The target was a polypeptide deformylase family protein from Lactobacillaceae. Enzymes of this family typically remove the formyl group from the first methionine of a new protein. The binding site spanned several loops, a largely hydrophobic stretch of strands and a helix bearing tryptophan and histidine side chains.

Target sequence: MIHSINKDITILKRKSSPANRQNQVTVQDLTETLEANREICAGMAANMIGINKRIIAIQMGPFSVPMINPIITKKEDMYQTQEGCLSLTGQRSTQRFKKISITYLDSQWQQHSQEFTDWTAQVIQHEIDHCNGILI

Starting minibinder, 64 residues long: NVEVEFESEEDRRDFERNRRLMRIASRALERVARELERRGFSPEETLEIIAELWDIVAPKGSRV

Predicted starting complex, target first:
């Protein structure tokens, strides 16, 4: 199901809890919602559809890629940038890393360990901030 | 769906130009992904390559 974008600060400020297989509907809904908005949105966290679970989706070209319970295990090459969010107004400064190592579960609940760089790494870090209740 | 507001006509034209270019890039990357799979790359290897290519061509906006 495609959802409208949540703009409720109370939900956005809340820390998200780990997801499990009972959250499969949320994984599907987030992925479809990002896919429907891919022309204006690079990534989404589940709290952007009103669910405080640690599920993100990242747009990589034509693919909306869900990542469940994502954990950054290494980070390198720090820089400063400014970012906005579809759930918020304006831009905010933040620190990001140009290269990250991440572990996550895919939509079939299989574990992956991968490196991402540059823009994709920045988007992943942004969506993980949302999982931590950070308004960015 | 997300509402988009523009401060000027120039901002609207830039948004629509980027939107068109993103569609073209996405179609091209879909074809790349299919070719990589045909050549026997794993889904994980394919995603790694697609993410690298996307980092080059995607508009780097302040909105994530």
């Amino acid at each position: 199901m495609i959802h409208s974008i949540n703009k409720d600060i109370t939900i956005l400020k809340r820390k998200s809890s780990p997801a499990n297989r009972q959250n499969q509907v949320t994984v599907q809904d987030l992925t479809e919602t990002l896919e429907a908005n891919r022309e204006i949105c690079a990534g989404m966290a589940a709290n952007m559809i009103g669910i405080n679970k640690r599920i993100i989706a990242i747009q990589m070209g034509p693919f909306s890629v869900p990542m469940i319970n994502p954990i950054i295990t290494k980070k390198e090459d720090m820089y400063q940038t400014q970012e906005g969010c579809l759930s918020l107004t304006g831009q905010r400064s933040t620190q990001r890393f140009k290269k990250i190592s991440i572990t996550y579960l895919d939509s079939q609940w299989q574990q992956h360990s991968q490196e991402f760089t540059d823009w994709t790494a920045q988007v992943i870090q942004h969506e993980i901030d949302h999982c931590n209740g950070i308004l960015i | 769906n997300v509402e988009v507001e523009f401060e000027s006509e120039e901002d609207r034209r830039d948004f629509e130009r980027n939107r068109r270019l993103m569609r073209i890039a996405s179609r091209a990357l879909e074809r790349v992904a299919r070719e990589l799979e045909r050549r026997g790359f794993s889904p994980e290897e394919t995603l790694e390559i697609i993410a690298e290519l996307w980092d080059i061509v995607a508009p780097k906006g302040s909105r994530v």

All structures and binding outcomes here were computed rather than measured. Each trial applied edits to the parent sequence, meaning the best binder up to that point.

The first trial combined E44Y and V64H. The binder's Glu44, in helix 2, had rested against target Gln114, and its terminal Val64 against target Glu83, Val123 and His126. Upon these edits, the complex was predicted to form less readily. Tyr44 added target His112 and a hydrogen bond to Ser113. His64 hydrogen-bonded to target Gly43 and Glu127 but left Glu83 and Val123, so the new polar bonds may not have repaid the lost packing.

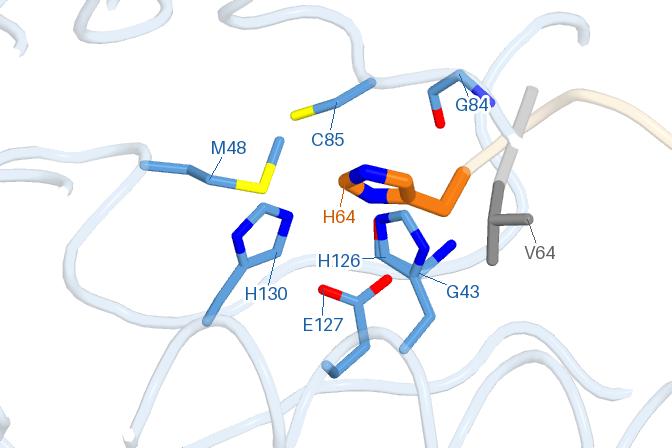
V64H near target Gly43, His126 and Glu127, with the old side chain gray, the new one orange and target residues blue. Dashes in these pictures mark polar contacts in a single prediction; the text goes by what most predictions agree on, which may be fewer bonds.

Next came W54L and R63Q. In helix 2, the binder's Trp54 had covered target Met60 and Gly61 and hydrogen-bonded to the backbone of Gln59. Arg63, in its tail, had only grazed target Trp119. The variant was annotated as strongly lowering predicted affinity. Leu54 kept both packing partners but lost the hydrogen bond, while Gln63 made only faint contacts. Losing the large indole ring plausibly hurt, although the two edits were not separated.

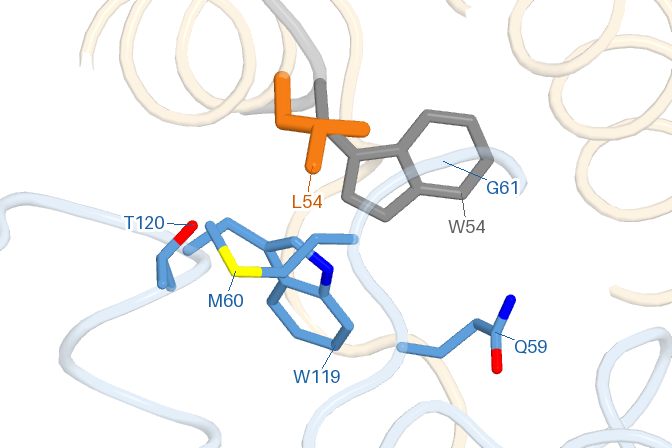
W54L beside target Gln59, Met60 and Gly61.

N1T and K60M altered opposite ends of the binder, where Asn1 had brushed target Asn37 and Lys60 had lain against target Trp119. Benchmarked against the parent sequence, the variant ranked higher for predicted binding, and both edits were carried forward. Neither new residue held a steady target contact. Helix 2 gained hydrogen bonds to target Gln114 and packing against Thr120, but nothing at the edited positions explained the gain.

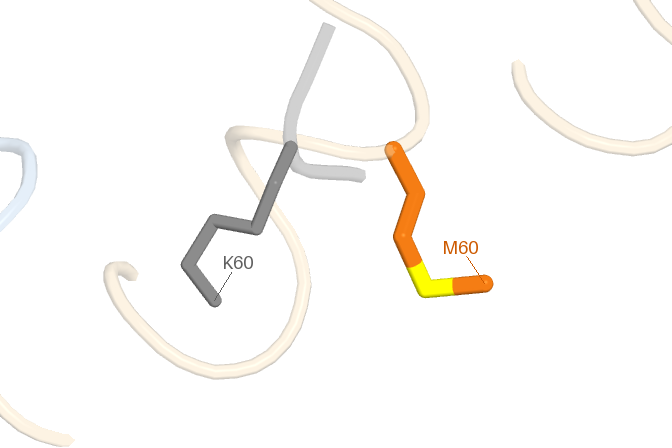
K60M, with the old binder laid onto the new pose and no target residue close enough to draw.

S26M and L29F changed two helix 1 residues that had skimmed target Gly61 and Pro62. With these edits, the modelled complex formed far less readily. Met26 reached target Arg38 and Phe29 met target Pro62, while helix 2 lost its hydrogen bonds to target Gln114. Two bulkier side chains together may have shifted how the binder sat.

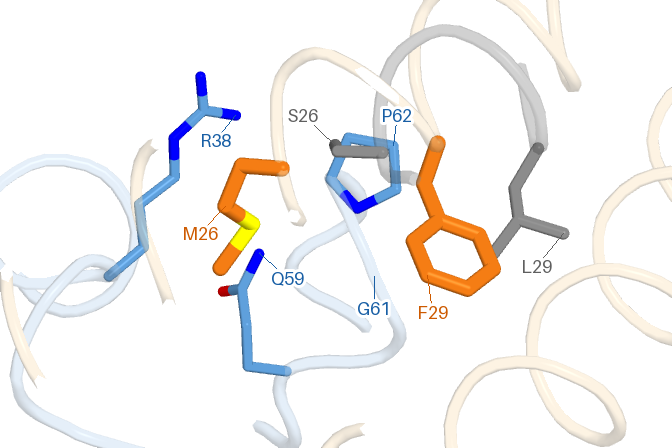
S26M and L29F near target Arg38, Gly61 and Pro62.

The following trial brought V2K, W54F and S62R. The binder's Val2 had no stable partner, Trp54 held target Gln59 through Gly61, and Ser62 touched target Trp119. This variant was classed as sharply affinity-lowering in the predictions. Lys2 stayed free and Arg62 kept the same partner, while Phe54 retained the packing without the hydrogen bond. Like leucine, phenylalanine lacks tryptophan's ring NH, which again suggested that this donor mattered.

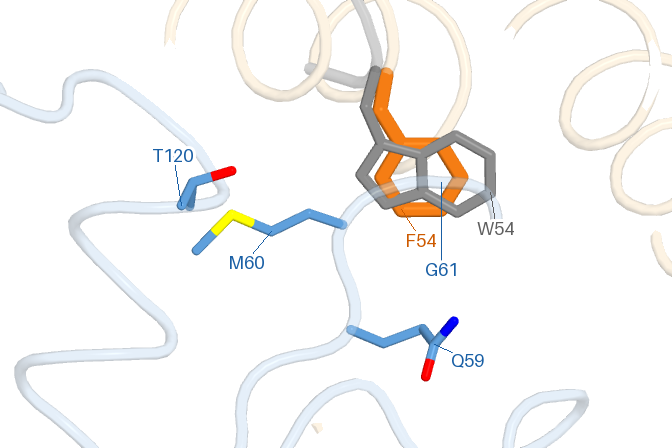
W54F beside target Gln59, Met60 and Gly61.

L29F was then paired with V64M. The binder's Leu29 had lightly touched target Gly61 and Pro62, and Val64 sat among target Glu83, Trp119, Val123 and His126. Against the parent sequence, the pair ranked higher for computed binding and was kept. Phe29 only grazed target Pro62. Met64 preserved valine's contacts, added target Gln122 and hydrogen-bonded through its backbone to target His126, while neighboring Arg63 gained a backbone bond to target Ile40. The longer, flexible, nonpolar methionine probably filled this recess better and helped seat the tail.

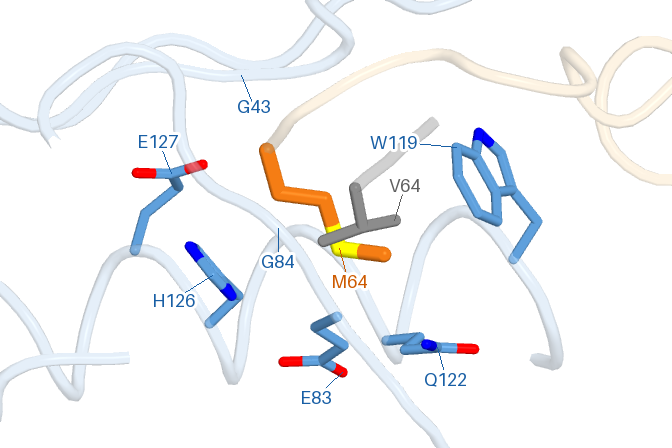
V64M among target Glu83, Trp119, Gln122 and His126.

S26I arrived with two reversions, F29L and M60K. The binder's Ser26 and Phe29 had made only glancing contact around target Pro62, and its Met60 had no steady partner. Upon these edits, the complex was expected to form more readily, and the variant became the parent sequence. Ile26 settled against target Arg38, Gly61 and Pro62, Leu29 remained peripheral, and Lys60 regained target Trp119. The binder's N-terminal loop also picked up target Ile5, Lys7 and Gly90. Branched isoleucine may have fitted a gap that serine left open, though the reversions could share the credit.

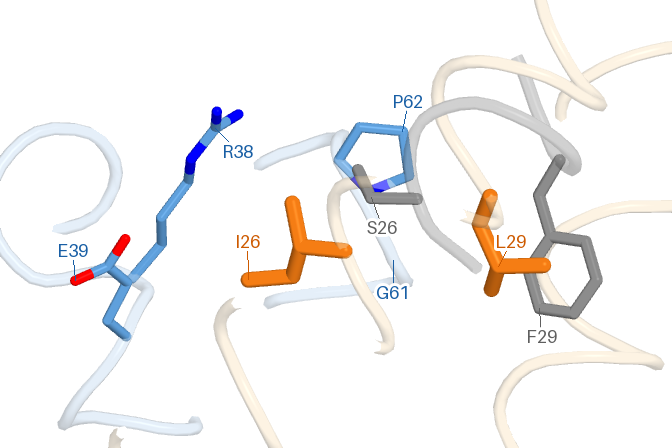
S26I and F29L near target Arg38, Gly61 and Pro62.

E3K, E7Q and E30D replaced three binder glutamates. Glu3 had bonded through its backbone to target Lys7, Glu7 had touched target Thr89 and Gly90, and Glu30 had contacted target Pro62 and formed a salt bridge with Arg38. The variant was annotated as roughly preserving predicted affinity, and the parent sequence stayed. Lys3 kept the backbone bond, Gln7 kept target Gly90, and Asp30 kept target Pro62 without the salt bridge. That charge pair therefore looked dispensable.

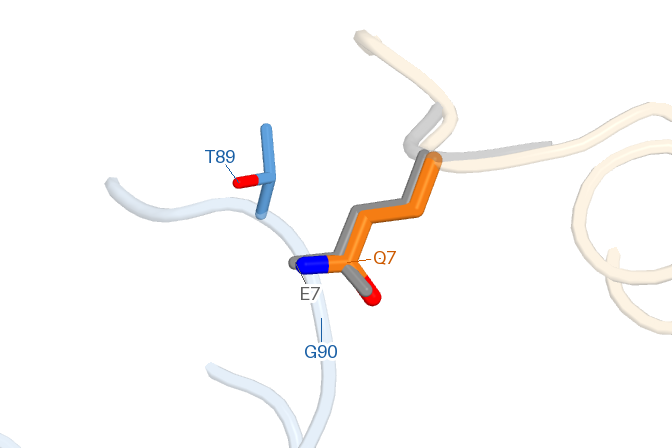
E7Q beside target Thr89 and Gly90.

E7H and A58F involved two binder loops, with Glu7 beside target Thr89 and Gly90 and Ala58 against target Trp119. Compared with the parent sequence, the variant ranked far lower for predicted binding. Phe58 added target Ala42, but His7 lost steady contact and the N-terminal loop let go of target Ile5 and Lys7. A ring in place of a methyl group may have crowded the approach of the tail.

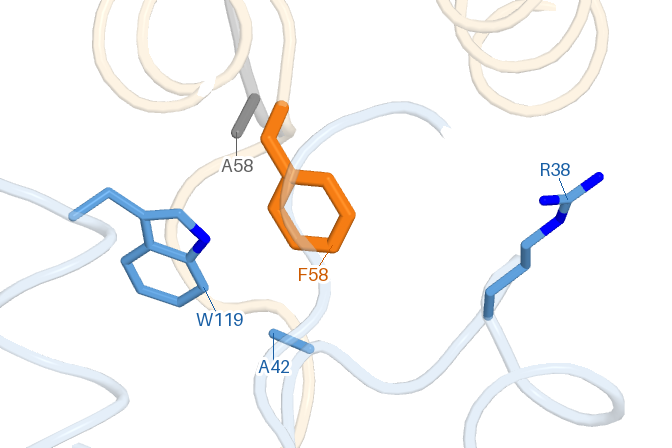
A58F near target Arg38, Ala42 and Trp119.

E30R and S62F followed. The binder's Glu30 had paired with target Arg38, while Ser62 had brushed target Ile40, Ala42 and Trp119. After these edits, the modelled complex formed much less readily. Arg30 put a positive charge beside target Arg38. Phe62 pressed against target Glu39, Ile40, Cys41 and Trp119, and the binder's Arg63 lost hydrogen bonds to target Ile40 and Leu88. Charge repulsion, a displaced tail or both could have outweighed the added packing.

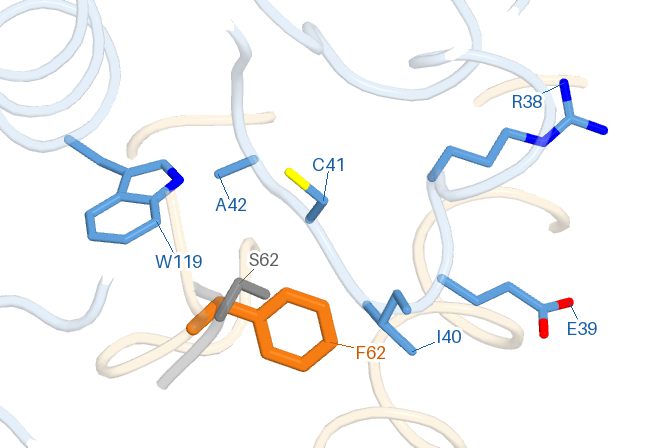
S62F among target Glu39, Ile40, Cys41 and Trp119.

E7L and E30D revisited the binder glutamates that met target Thr89 and Gly90, and target Arg38 and Pro62, respectively. The predictions marked this variant as approximately affinity-preserving, and it was not adopted. Leu7 retained target Gly90, and Asp30 again lost the salt bridge. Neither position appeared to require glutamate.

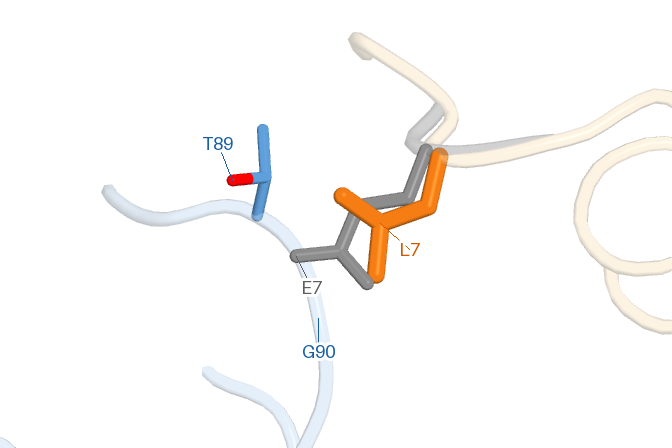
E7L beside target Thr89 and Gly90.

Another trial combined M22Q, L29F and P59A. The binder's Met22, in helix 1, had leaned on target Glu39, Leu29 had skimmed target Gly61 and Pro62, and Pro59 had grazed target Trp119. Set against the parent sequence, the variant ranked far lower for computed binding. Gln22 lost its contact, Phe29 met target Pro62, and Ala59 stayed marginal, while several N-terminal contacts disappeared. Lost methionine packing or a floppier tail without proline might have contributed.

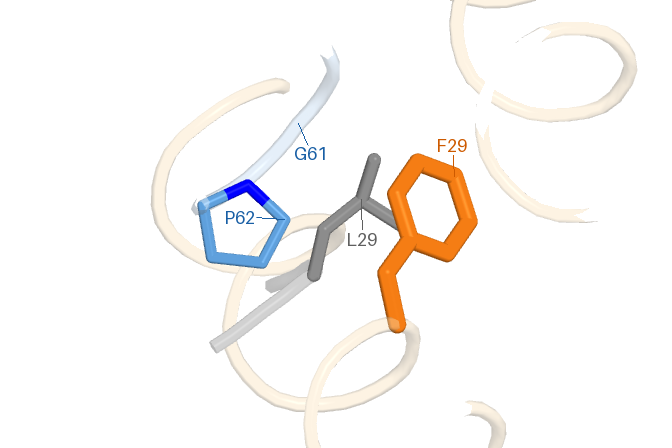
L29F beside target Gly61 and Pro62.

R23N and M64R changed the binder's Arg23, which had formed a salt bridge from helix 1 to target Glu39, and Met64, in the recess by target Trp119 and His126. Upon these edits, the complex was predicted to form far less readily. Asn23 had no steady partner. Arg64 gained a salt bridge to target Glu83 but left Trp119 and Gln122, and its backbone bond moved from target Gly84 to Leu86. The new charge pair apparently could not offset a rearranged tail and the lost helix 1 anchor.

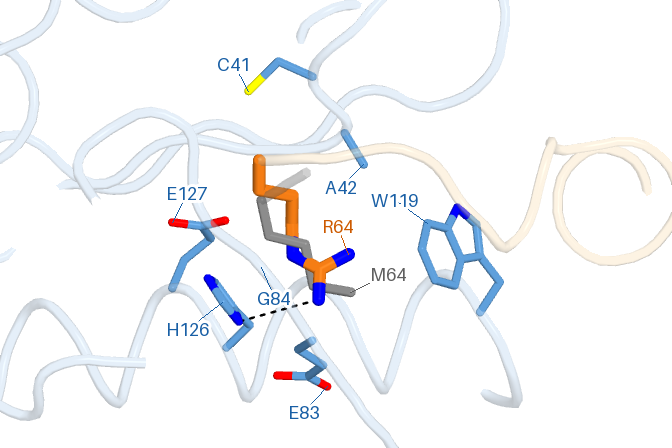
M64R among target Ala42, Glu83, Gly84 and His126.

E5L and D55N came next. The binder's Glu5 had touched target Thr89, and Asp55, in helix 2, had hydrogen-bonded to target Thr117 and Thr120, close to negatively charged Asp118. The variant was annotated as leaving predicted affinity about the same, so the parent sequence remained. Leu5 kept its partner, and Asn55 bonded to both threonines and the backbone of target Trp119. Hydrogen bonding seemed to matter more here than charge.

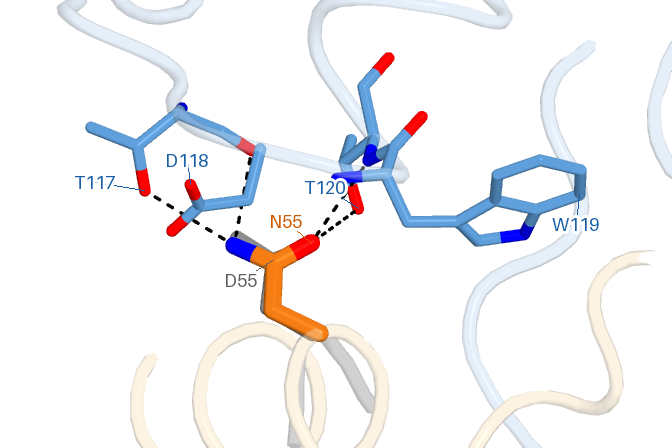
D55N near target Thr117, Asp118, Trp119 and Thr120.

M22H, E30L and R63Y were tried together. The binder's Met22 had contacted target Glu39, and Glu30 target Arg38 and Pro62. Its Arg63 had stretched along target Gly84 through Leu86 to hydrogen-bond with the backbone of Leu88. Benchmarked against the parent sequence, the variant ranked lower for predicted binding. His22 kept its partner, and Leu30 traded the salt bridge for target Phe63. Tyr63 retained the packing and backbone pairing but lost the bond to target Leu88, a possible cause alongside lost N-terminal contacts.

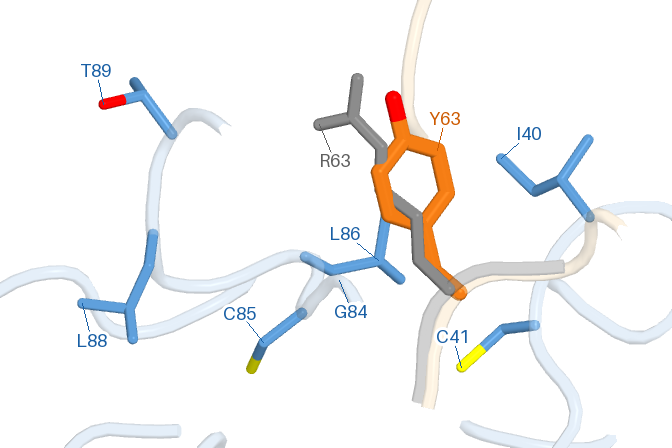
R63Y near target Ile40, Cys85, Leu86 and Leu88.

F15V and M22K both lay in helix 1, where Phe15 had covered target Ile40 and Met22 had met target Glu39. With these edits, the computed complex formed less readily. Lys22 kept that partner and added packing and a hydrogen bond with target Arg38, but Val15 lost steady contact. Valine was probably too short to replace the aromatic ring, although contacts also disappeared elsewhere.

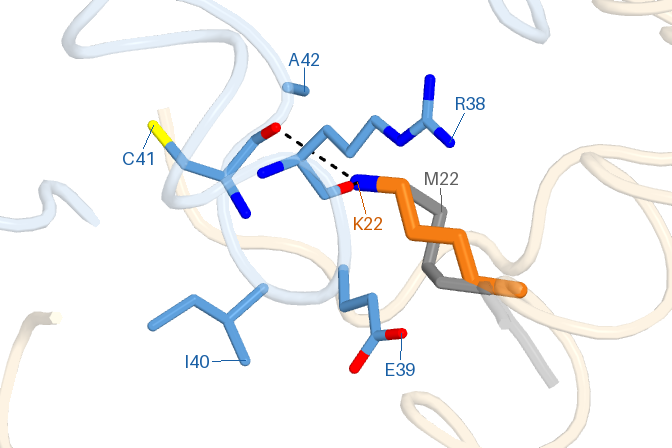
M22K near target Arg38, Glu39 and Ile40.

The best design overall came from the trial of S26I, F29L and M60K. Its net differences from the start were N1T, S26I and V64M, and it ranked far higher for predicted binding, with a confidently modelled interface.

Final sequence: TVEVEFESEEDRRDFERNRRLMRIAIRALERVARELERRGFSPEETLEIIAELWDIVAPKGSRM

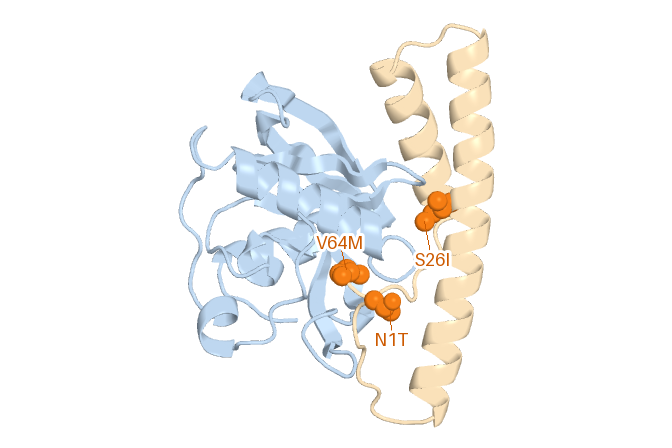
The whole final complex, with the target pale blue, the binder pale orange and side chains that differ from the start as orange spheres.

For this target, the predictions favored close nonpolar packing secured by well-placed polar bonds, though every edit was judged in combination with others. In helix 1, that meant aromatic Phe15 on target Ile40, Met22 and positively charged Arg19 and Arg23 around target Glu39, and branched Ile26 by target Pro62. In helix 2, it meant Leu47 and Ile50 on the hydrophobic patch around target Phe63, Trp54 bonding to target Gln59, and aspartate or asparagine at position 55 for the target threonines. In the tail, it meant Arg63 reaching target Leu88 and flexible, nonpolar Met64 in the recess.

Binder positions 3, 5, 7 and 30 tolerated some variation. The predictions disfavored variants that replaced Trp54, shortened Phe15 or Arg23, put bulky rings at positions 58 or 62, placed a positive charge at 30, or ended in histidine or arginine. Extra contact at one position was often accompanied by losses elsewhere, so the favored side chains were those that filled available space while leaving the rest of the binder seated.